# A nanobody against the regulatory protein ArsR

The starting design was a nanobody that sat against the regulatory protein ArsR mainly through CDR3, with CDR1 resting on a neighbouring helix.

Target sequence: MDAITLLKCLGDSTRLRILLLTLEESELCVCELVEALELSQPKISRHLALMKTANLLNDRRQGQWIHYRINDALPKWALNIIDNAAEGYQEELAFDKARLAKMGDRPERVIKCCNND

Starting nanobody: EVQLVESGGRLVRTGGSLRLSCAASGFLSSRYAVGWFRQAPGKEREVVAAITLDGGTTWHADFVKGRFTISRDNAKNTVYLQMNSLKPEDTAVYYCAAFLGRSIILDEDYYSYWGQGTQVTVSS

Predicted starting complex, target first:
């Protein structure tokens, strides 16, 4: 991870929202992100792929569902930049969190979200 | 890089008390959550308790509620497990582990950093 790669990745509102919400919730799946961000699944999936390529996110497969989490190997300077970006984004993040909360708690919200697709 | 070292495991009698410490190096800051796990011989490792470092939210397994308490001292970069009313069934290697996130996850596969473990033995 170098600074230009990180800053280019964070310089997009969709990727910033994905990253900050995922850190808050520890892990999220695509259906949770679609509901929380009110964006289409193809758009969310494209940004997740970019963030994986940039080594910001890791995924794991659980059955037919993919869960995303922050890459634990990120250096301290990168995490500090993310924290400072979060400070400047608190109001917007609060709306994303509120929409996610309307879905209920895990694991039920993931089961409902994926099974009703 | 986060490194974790457990200490405090020893032999105690049934009904005794013991405090385990998990000392962290690196930047185990408010961005992390920490869990205590245990593994008895021939059994699968199981989560005992977890804590978020940001807000201090705690979770304890039902089999230890009322007896074990997880806590943190952020100034010392240390997480503790206070173990009271110990039973022979509590005999295990105890591990502390951490992951990057601000909400508790109980699945051990989410924990990226693990200590080497400390042996707790509870005699009759």
């Amino acid at each position: 991870m170098d600074a230009i790669t990180l800053l280019k990745c964070l310089g997009d509102s969709t990727r910033l929202r994905i990253l900050l919400l995922t850190l808050e919730e520890s892990e999220l799946c695509v259906c949770e992100l679609v509901e929380a961000l009110e964006l289409s699944q193809p758009k969310i999936s494209r940004h997740l792929a970019l963030m994986k390529t940039a080594n910001l996110l890791n995924d794991r497969r659980q059955g037919q569902w993919i869960h995303y989490r922050i890459n634990d190997a990120l250096p301290k300077w990168a995490l500090n930049i993310i924290d400072n970006a979060a400070e400047g984004y608190q109001e917007e993040l609060a709306f994303d969190k509120a929409r996610l909360a309307k879905m209920g708690d895990r694991p039920e919200r993931v089961i409902k979200c994926c099974n009703n697709d | 890089e986060v490194q974790l070292v457990e200490s405090g495991g020893r032999l105690v009698r049934t009904g005794g008390s013991l405090r385990l410490s998990c000392a962290a190096s690196g930047f185990l800051s408010s961005r992390y959550a920490v869990g205590w796990f245990r593994q008895a011989p021939g059994k699968e490792r199981e989560v005992v308790a977890a804590i978020t470092l940001d807000g201090g939210t705690t979770w304890h397994a039902d089999f230890v509620k009322g007896r074990f308490t997880i806590s943190r001292d952020n100034a010392k970069n240390t997480v503790y497990l206070q173990m009271n009313s110990l039973k022979p069934e509590d005999t295990a290697v105890y591990y502390c582990a951490a992951f990057l996130g601000r909400s508790i996850i109980l699945d051990e596969d989410y924990y990226s950093y693990w200590g080497q473990g400390t042996q707790v033995t509870v005699s009759s």

Numbering runs sequentially along each chain and follows no antibody scheme. CDR3 lay across target residues L23 to E27, where a helix ends in a loop, and reached the strand residues R60, R69 and I70 and the loop residue D72. CDR1 met the target helix carrying K76, L79, N80 and D83. Structures and binding effects alike were computed, so they are plausible estimates and not measurements.

## CDR3 on the target's loops and strands

Each trial modified the best design so far, called the parent. The first changed R to S at position 102, S to Y at 103 and S to N at 112. Binder R102 had formed salt bridges with target E24 and D83, S103 had hydrogen-bonded to the E24 backbone, and S112 to R69 and D72. The variant was predicted to bind far worse. It could not be placed reliably on the target, and the loss could not be assigned to any one substitution.

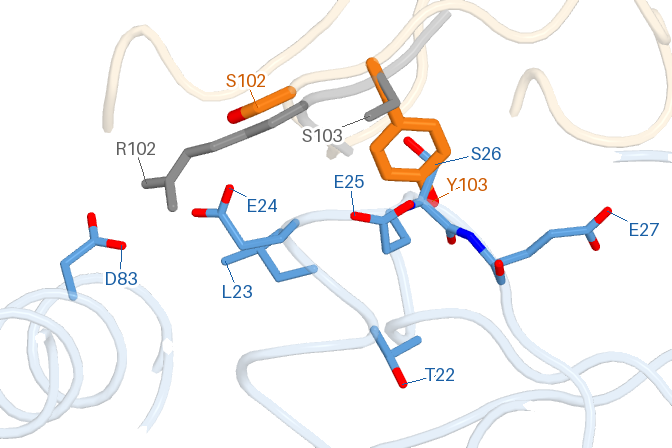
R to S at 102 and S to Y at 103, laid onto the parent's pose near target E24, S26 and D83, with old side chains gray, new ones orange and target residues blue. In every panel, a dashed line is a polar contact in that particular model; the description keeps to bonds found in a majority of the models.

Trial 2 substituted Y to F at position 110, where the tyrosine had lain against target E27, R60 and R69 and hydrogen-bonded to E27. Predicted binding improved, and this became the parent. F110 gave up the E27 hydrogen bond but kept the packing and a backbone bond to R69, and it also reached S26. The ring seemed to be the useful part, with the hydroxyl perhaps not repaying the cost of shedding its water.

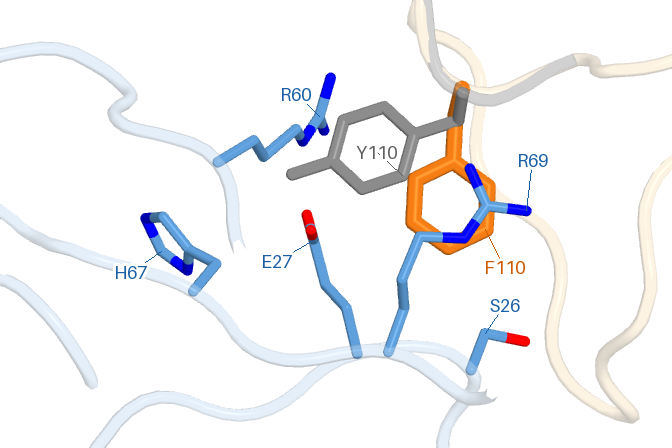
Y to F at position 110, among target S26, E27, R60 and R69.

## CDR1 and the base of CDR3

Trial 3 combined L to F at position 28, R to F at 31 and Y to M at 113. Binder L28 had no persistent contact, R31 had touched target L79, hydrogen-bonded to N80 and paired with D83, and Y113 had bonded to the D72 backbone. The combination was predicted to bind better, and all three were carried forward. F31 lay against L23, L79 and D83, while neither F28 nor M113 held a lasting contact. Covering the target leucines may have helped, though the trial did not isolate that effect.

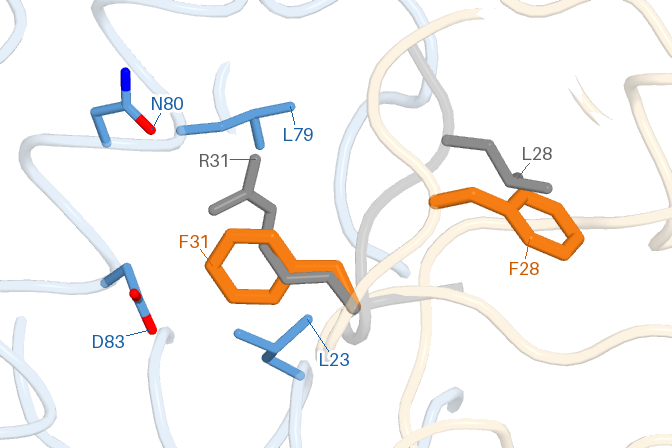
R to F at 31 and L to F at 28, with target L23, L79, N80 and D83.

In trial 4 the substitution was S to D at position 112, whose serine had hydrogen-bonded to target D72. Binding was predicted to be far worse. The aspartate gained a salt bridge to R69 but sat close to the negative D72, and binder L100 lost its backbone bond to that residue. Repulsion between the carboxylates probably outweighed the new ion pair.

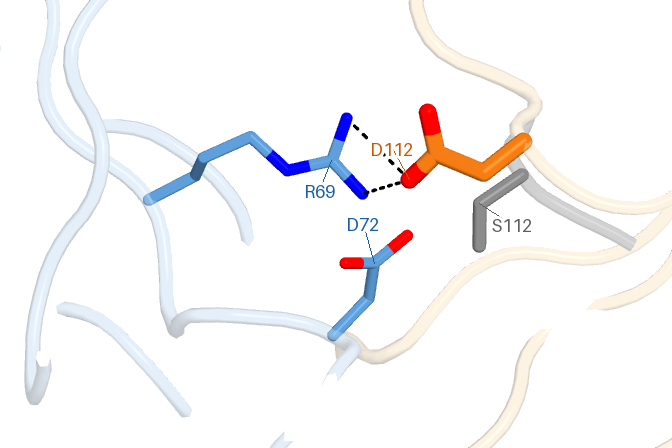
S to D at position 112, beside target R69 and D72.

## The start of CDR3

Trial 5 changed F to R at position 99, where the ring had rested on target S26. This variant was predicted to bind far worse, and no dependable pose emerged. A flexible, charged chain may have been a poor replacement for a ring that helped support the loop.

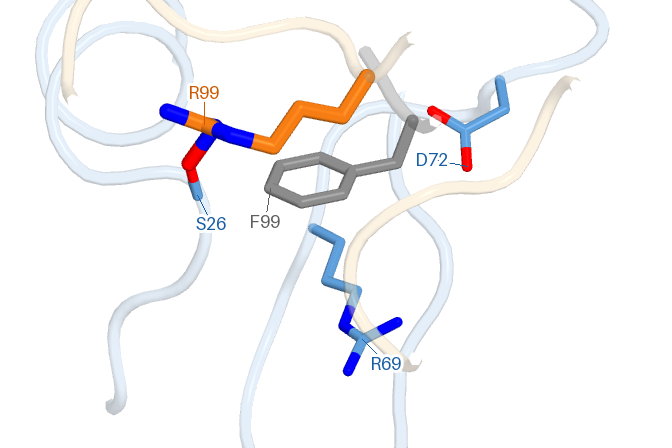
F to R at position 99, with target S26, R69 and D72.

Trial 6 brought together F to H at position 99, L to R at 100 and F to Y at 110. In the parent, F99 touched target S26, L100 lay against L79 and held D72 through its backbone, and F110 covered S26, E27, R60 and R69. The prediction was for far worse binding. The placement was too uncertain to read contacts from. Putting a charge beside the hydrophobic L79 was one plausible cause, but the other substitutions could have contributed.

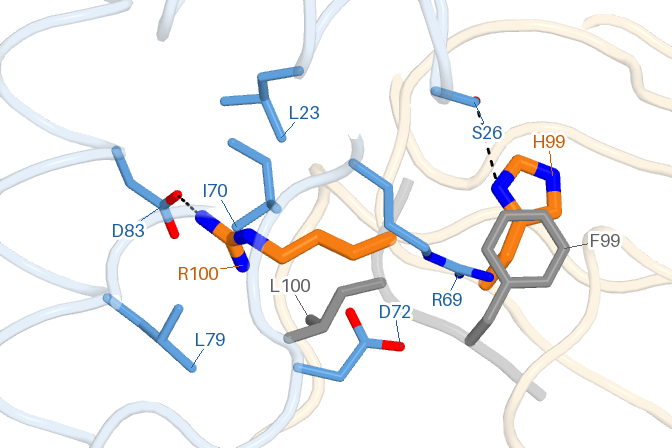
L to R at 100 and F to H at 99, near target L23, S26, I70, D72 and L79.

Next door, trial 7 made G to I at position 101, a glycine that had only grazed target L23 and S26. Predicted binding was far worse, with no trustworthy pose. Glycine fits tight spaces and allows backbone angles that a branched residue resists, and either property could have mattered here despite the sparse contacts.

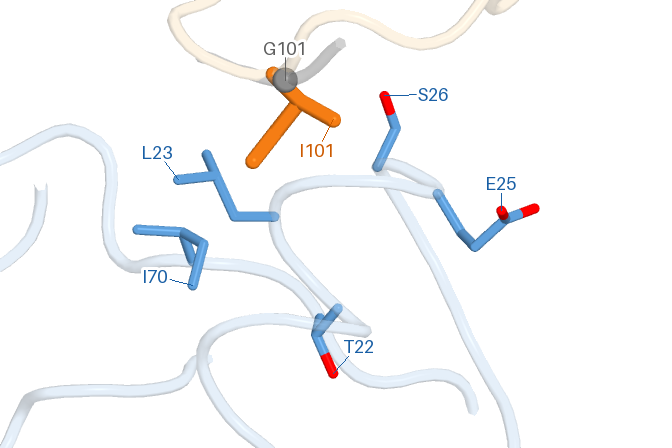
G to I at position 101, laid onto the parent's pose near target L23, E25, S26 and I70.

## Around target D83

Trial 8, still working from the trial 3 design, substituted F to S at position 31, removing the ring that lay on target L23, L79 and D83. The serine variant was predicted to bind better and became the parent. S31 hydrogen-bonded to D83, and binder S29 now did so too. A small hydroxyl probably suited the carboxylate better than a nonpolar ring did, and may have let CDR1 settle closer.

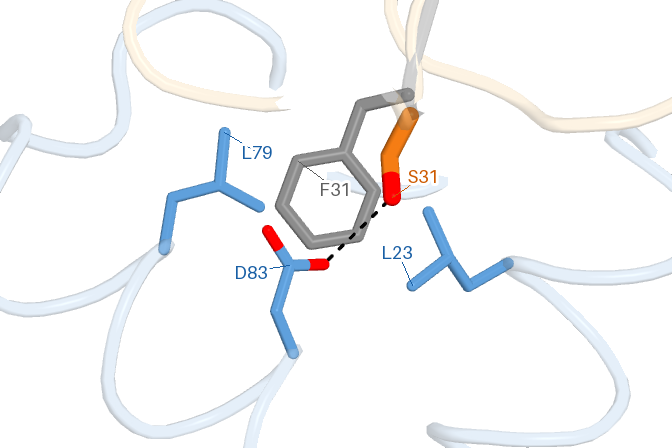
F to S at position 31, with target L23, L79 and D83.

Trial 9 changed R to V at position 102. The arginine had rested on target L23 and E24, formed salt bridges to E24 and D83, and made backbone hydrogen bonds with L23 and S26. With valine, the nanobody was predicted to bind far worse. The backbone bonds and packing survived while the salt bridges disappeared, which suggested that a positive charge between these acids was important.

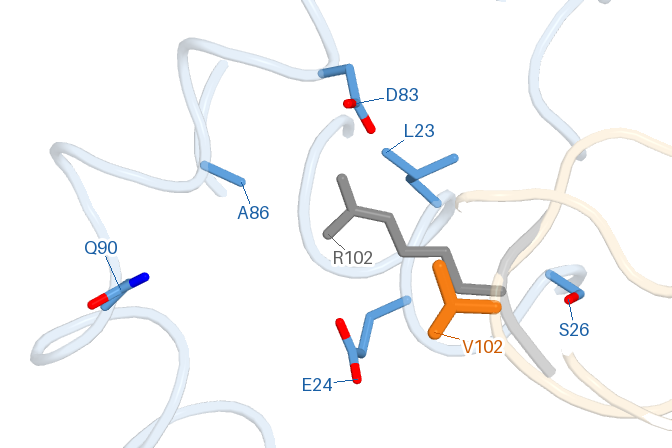
R to V at position 102, among target L23, E24, S26 and D83.

## CDR3 against the charged patches

Trial 10 made D to Q at position 109, F to V at 110 and S to Q at 112. Binder D109 had just brushed target R60, F110 had covered S26, E27 and R69, and S112 had hydrogen-bonded to D72. Together they were predicted to bind worse. Q109 bonded to R60, V110 touched R60 and kept the backbone bond to R69, Q112 leaned on R69 and D72, and binder I105 reached E27. These gains apparently did not replace the ring's packing and the serine's hydrogen bond.

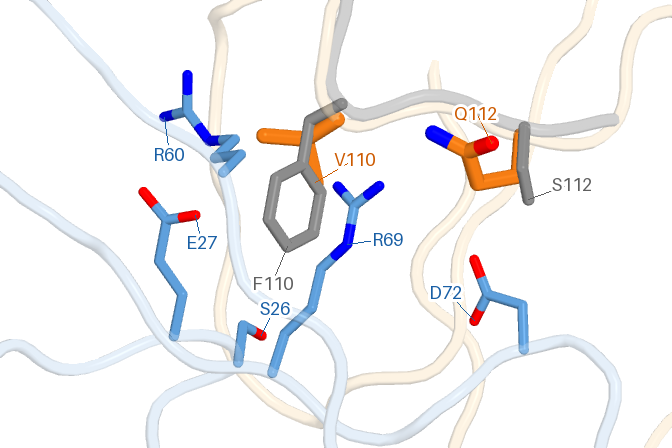
F to V at 110 and S to Q at 112, with target S26, E27, R60, R69 and D72.

In trial 11, F to D at position 110 alone replaced the ring over target S26, E27 and R69. The modelled binding was far worse. D110 formed salt bridges with R60 and R69, and binder I105 again touched E27, but the aspartate sat near the like charge of E27 and lost both the ring's packing and the backbone bond to R69. As at position 112, pairing with an arginine seemed a poor trade when a target acid lay alongside.

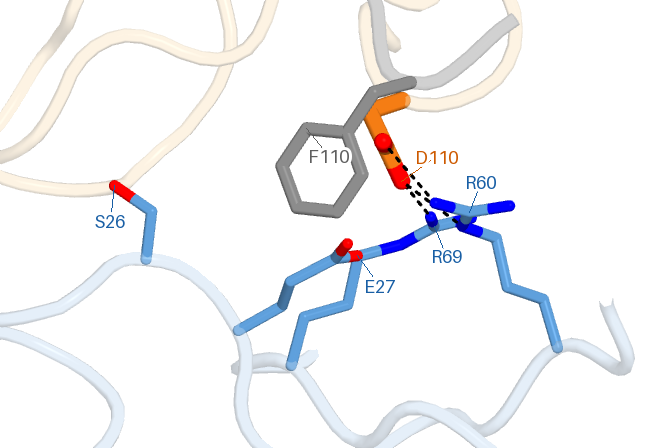
F to D at position 110, among target S26, E27, R60 and R69.

Trial 12 took R to G at position 102, deleting the side chain that bridged to target E24 and D83. It was predicted to bind worse. Glycine kept the backbone bonds to L23 and S26, but the packing and salt bridges went, as did the bond from binder S29 to D83. The missing charge was again the likely cause. The contacts did not explain why glycine cost less than valine.

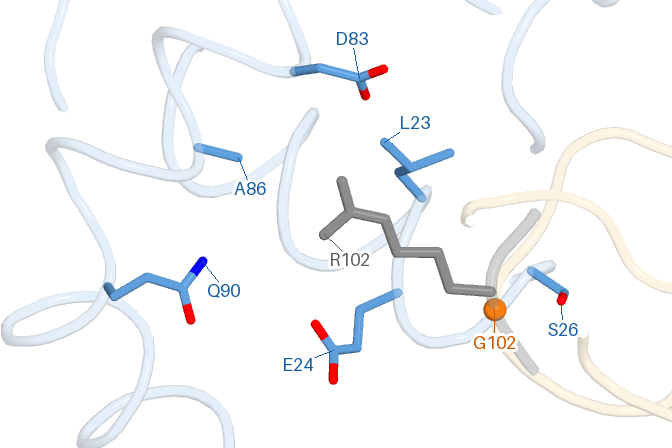
R to G at position 102, with target L23, E24, S26 and D83.

Trial 13 changed F to Y at position 110, returning a hydroxyl to the ring on target S26, E27 and R69. Predicted binding worsened. Y110 kept the same packing and backbone bond and added a hydrogen bond to the S26 backbone. This agreed with trial 2: the hydroxyl found a partner each time, yet presumably cost more to desolvate than it returned.

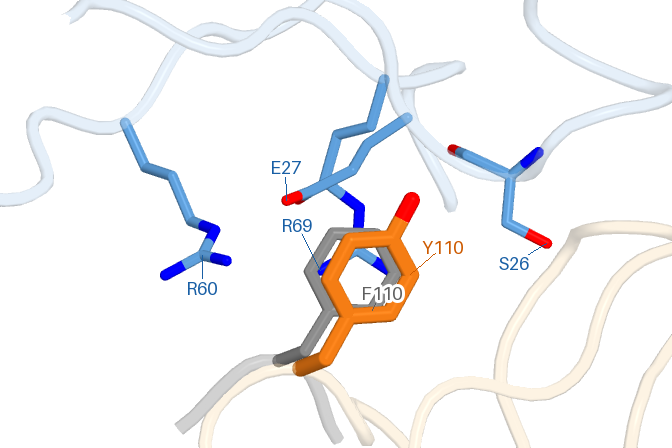
F to Y at position 110, beside target S26, E27, R60 and R69.

## CDR1 on the helix and CDR3 on the loops

Trial 14 combined S to P at position 29, S to R at 31 and S to D at 112. The first two serines had hydrogen-bonded to target D83 and the third to D72. This design was predicted to bind far worse and had no reliable placement. Proline could not have donated the bond to D83, but D112 had been very costly alone and might have accounted for much of the loss.

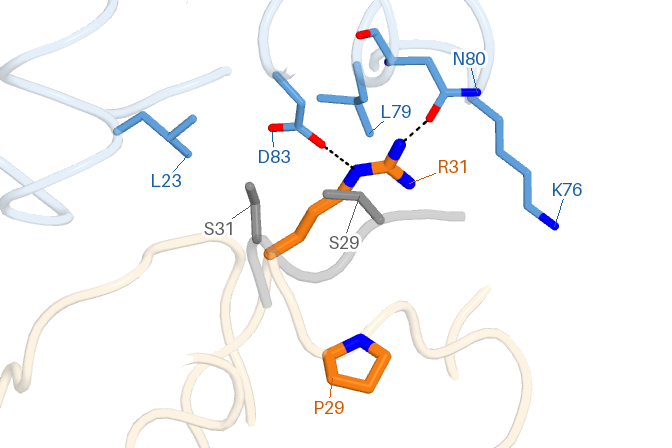
S to R at 31 and S to P at 29, near target K76, L79, N80 and D83.

Trial 15 substituted F to Q at position 28. Although it had lacked a stable contact when introduced, F28 lay against target K76 and L79 in the current parent. The glutamine variant was predicted to bind worse. Q28 still touched K76 but no longer L79, suggesting that the leucine was better served by a large nonpolar partner.

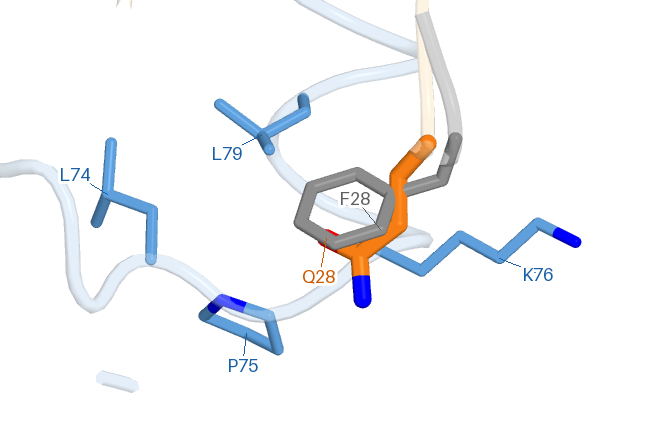
F to Q at position 28, with target L74, P75, K76 and L79.

Trial 16 made F to L at position 28 and F to Y at both 99 and 110. These rings had rested, respectively, on target K76 and L79, on S26, and on S26, E27 and R69. Worse binding was predicted. L28 held no lasting contact, Y99 only skimmed S26 and R69, and Y110 again bonded to the S26 backbone. Looser packing at 28 and 99 may have contributed, although Y110 was already unfavourable by itself.

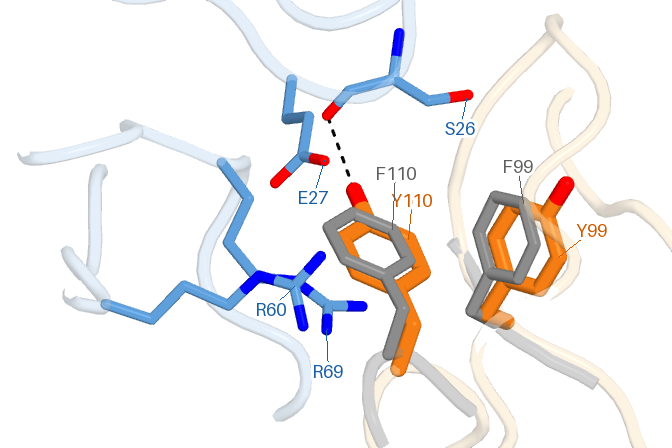
F to Y at positions 110 and 99, with target S26, E27, R60 and R69.

## The interface as a whole

The best design was the one from trial 8, which was predicted to bind far better than the start and had a confidently modelled interface. It differed from the start by F28, S31, F110 and M113, the last of which was never tested alone.

Final nanobody: EVQLVESGGRLVRTGGSLRLSCAASGFFSSSYAVGWFRQAPGKEREVVAAITLDGGTTWHADFVKGRFTISRDNAKNTVYLQMNSLKPEDTAVYYCAAFLGRSIILDEDFYSMWGQGTQVTVSS

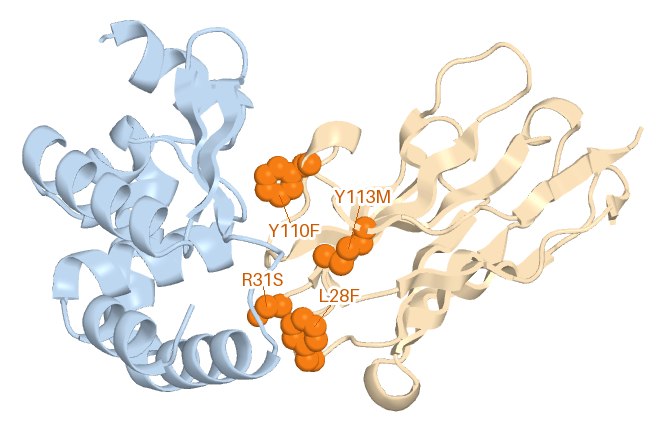
The final complex, with the target pale blue, the binder pale orange and the side chains that differ from the start as orange spheres.

The predictions favoured a binder anchored by CDR3. There they preferred arginine at 102 to pair with target E24 and D83, phenylalanine at 110 over S26, E27 and R69, and a small neutral hydrogen-bond donor at 112 beside D72. They also favoured keeping phenylalanine at 99 and glycine at 101. Binder L100 on target L23, I70 and L79, S103 and I105 along the stretch from E24 to S26, and D107 paired with R60 completed this surface, though none was varied alone. In CDR1, the preference was for an aromatic ring at 28 against target K76 and L79, and for serines at 29 and 31 bonding to D83.

The predictions argued against acids at 110 or 112, a hydroxyl on the ring at 110, arginine at 99, bulk at 101 and loss of the charge at 102. On this surface of interleaved acids and bases, an added salt bridge or hydrogen bond did not by itself improve predicted binding, and each side chain had to suit its partner's neighbours as well.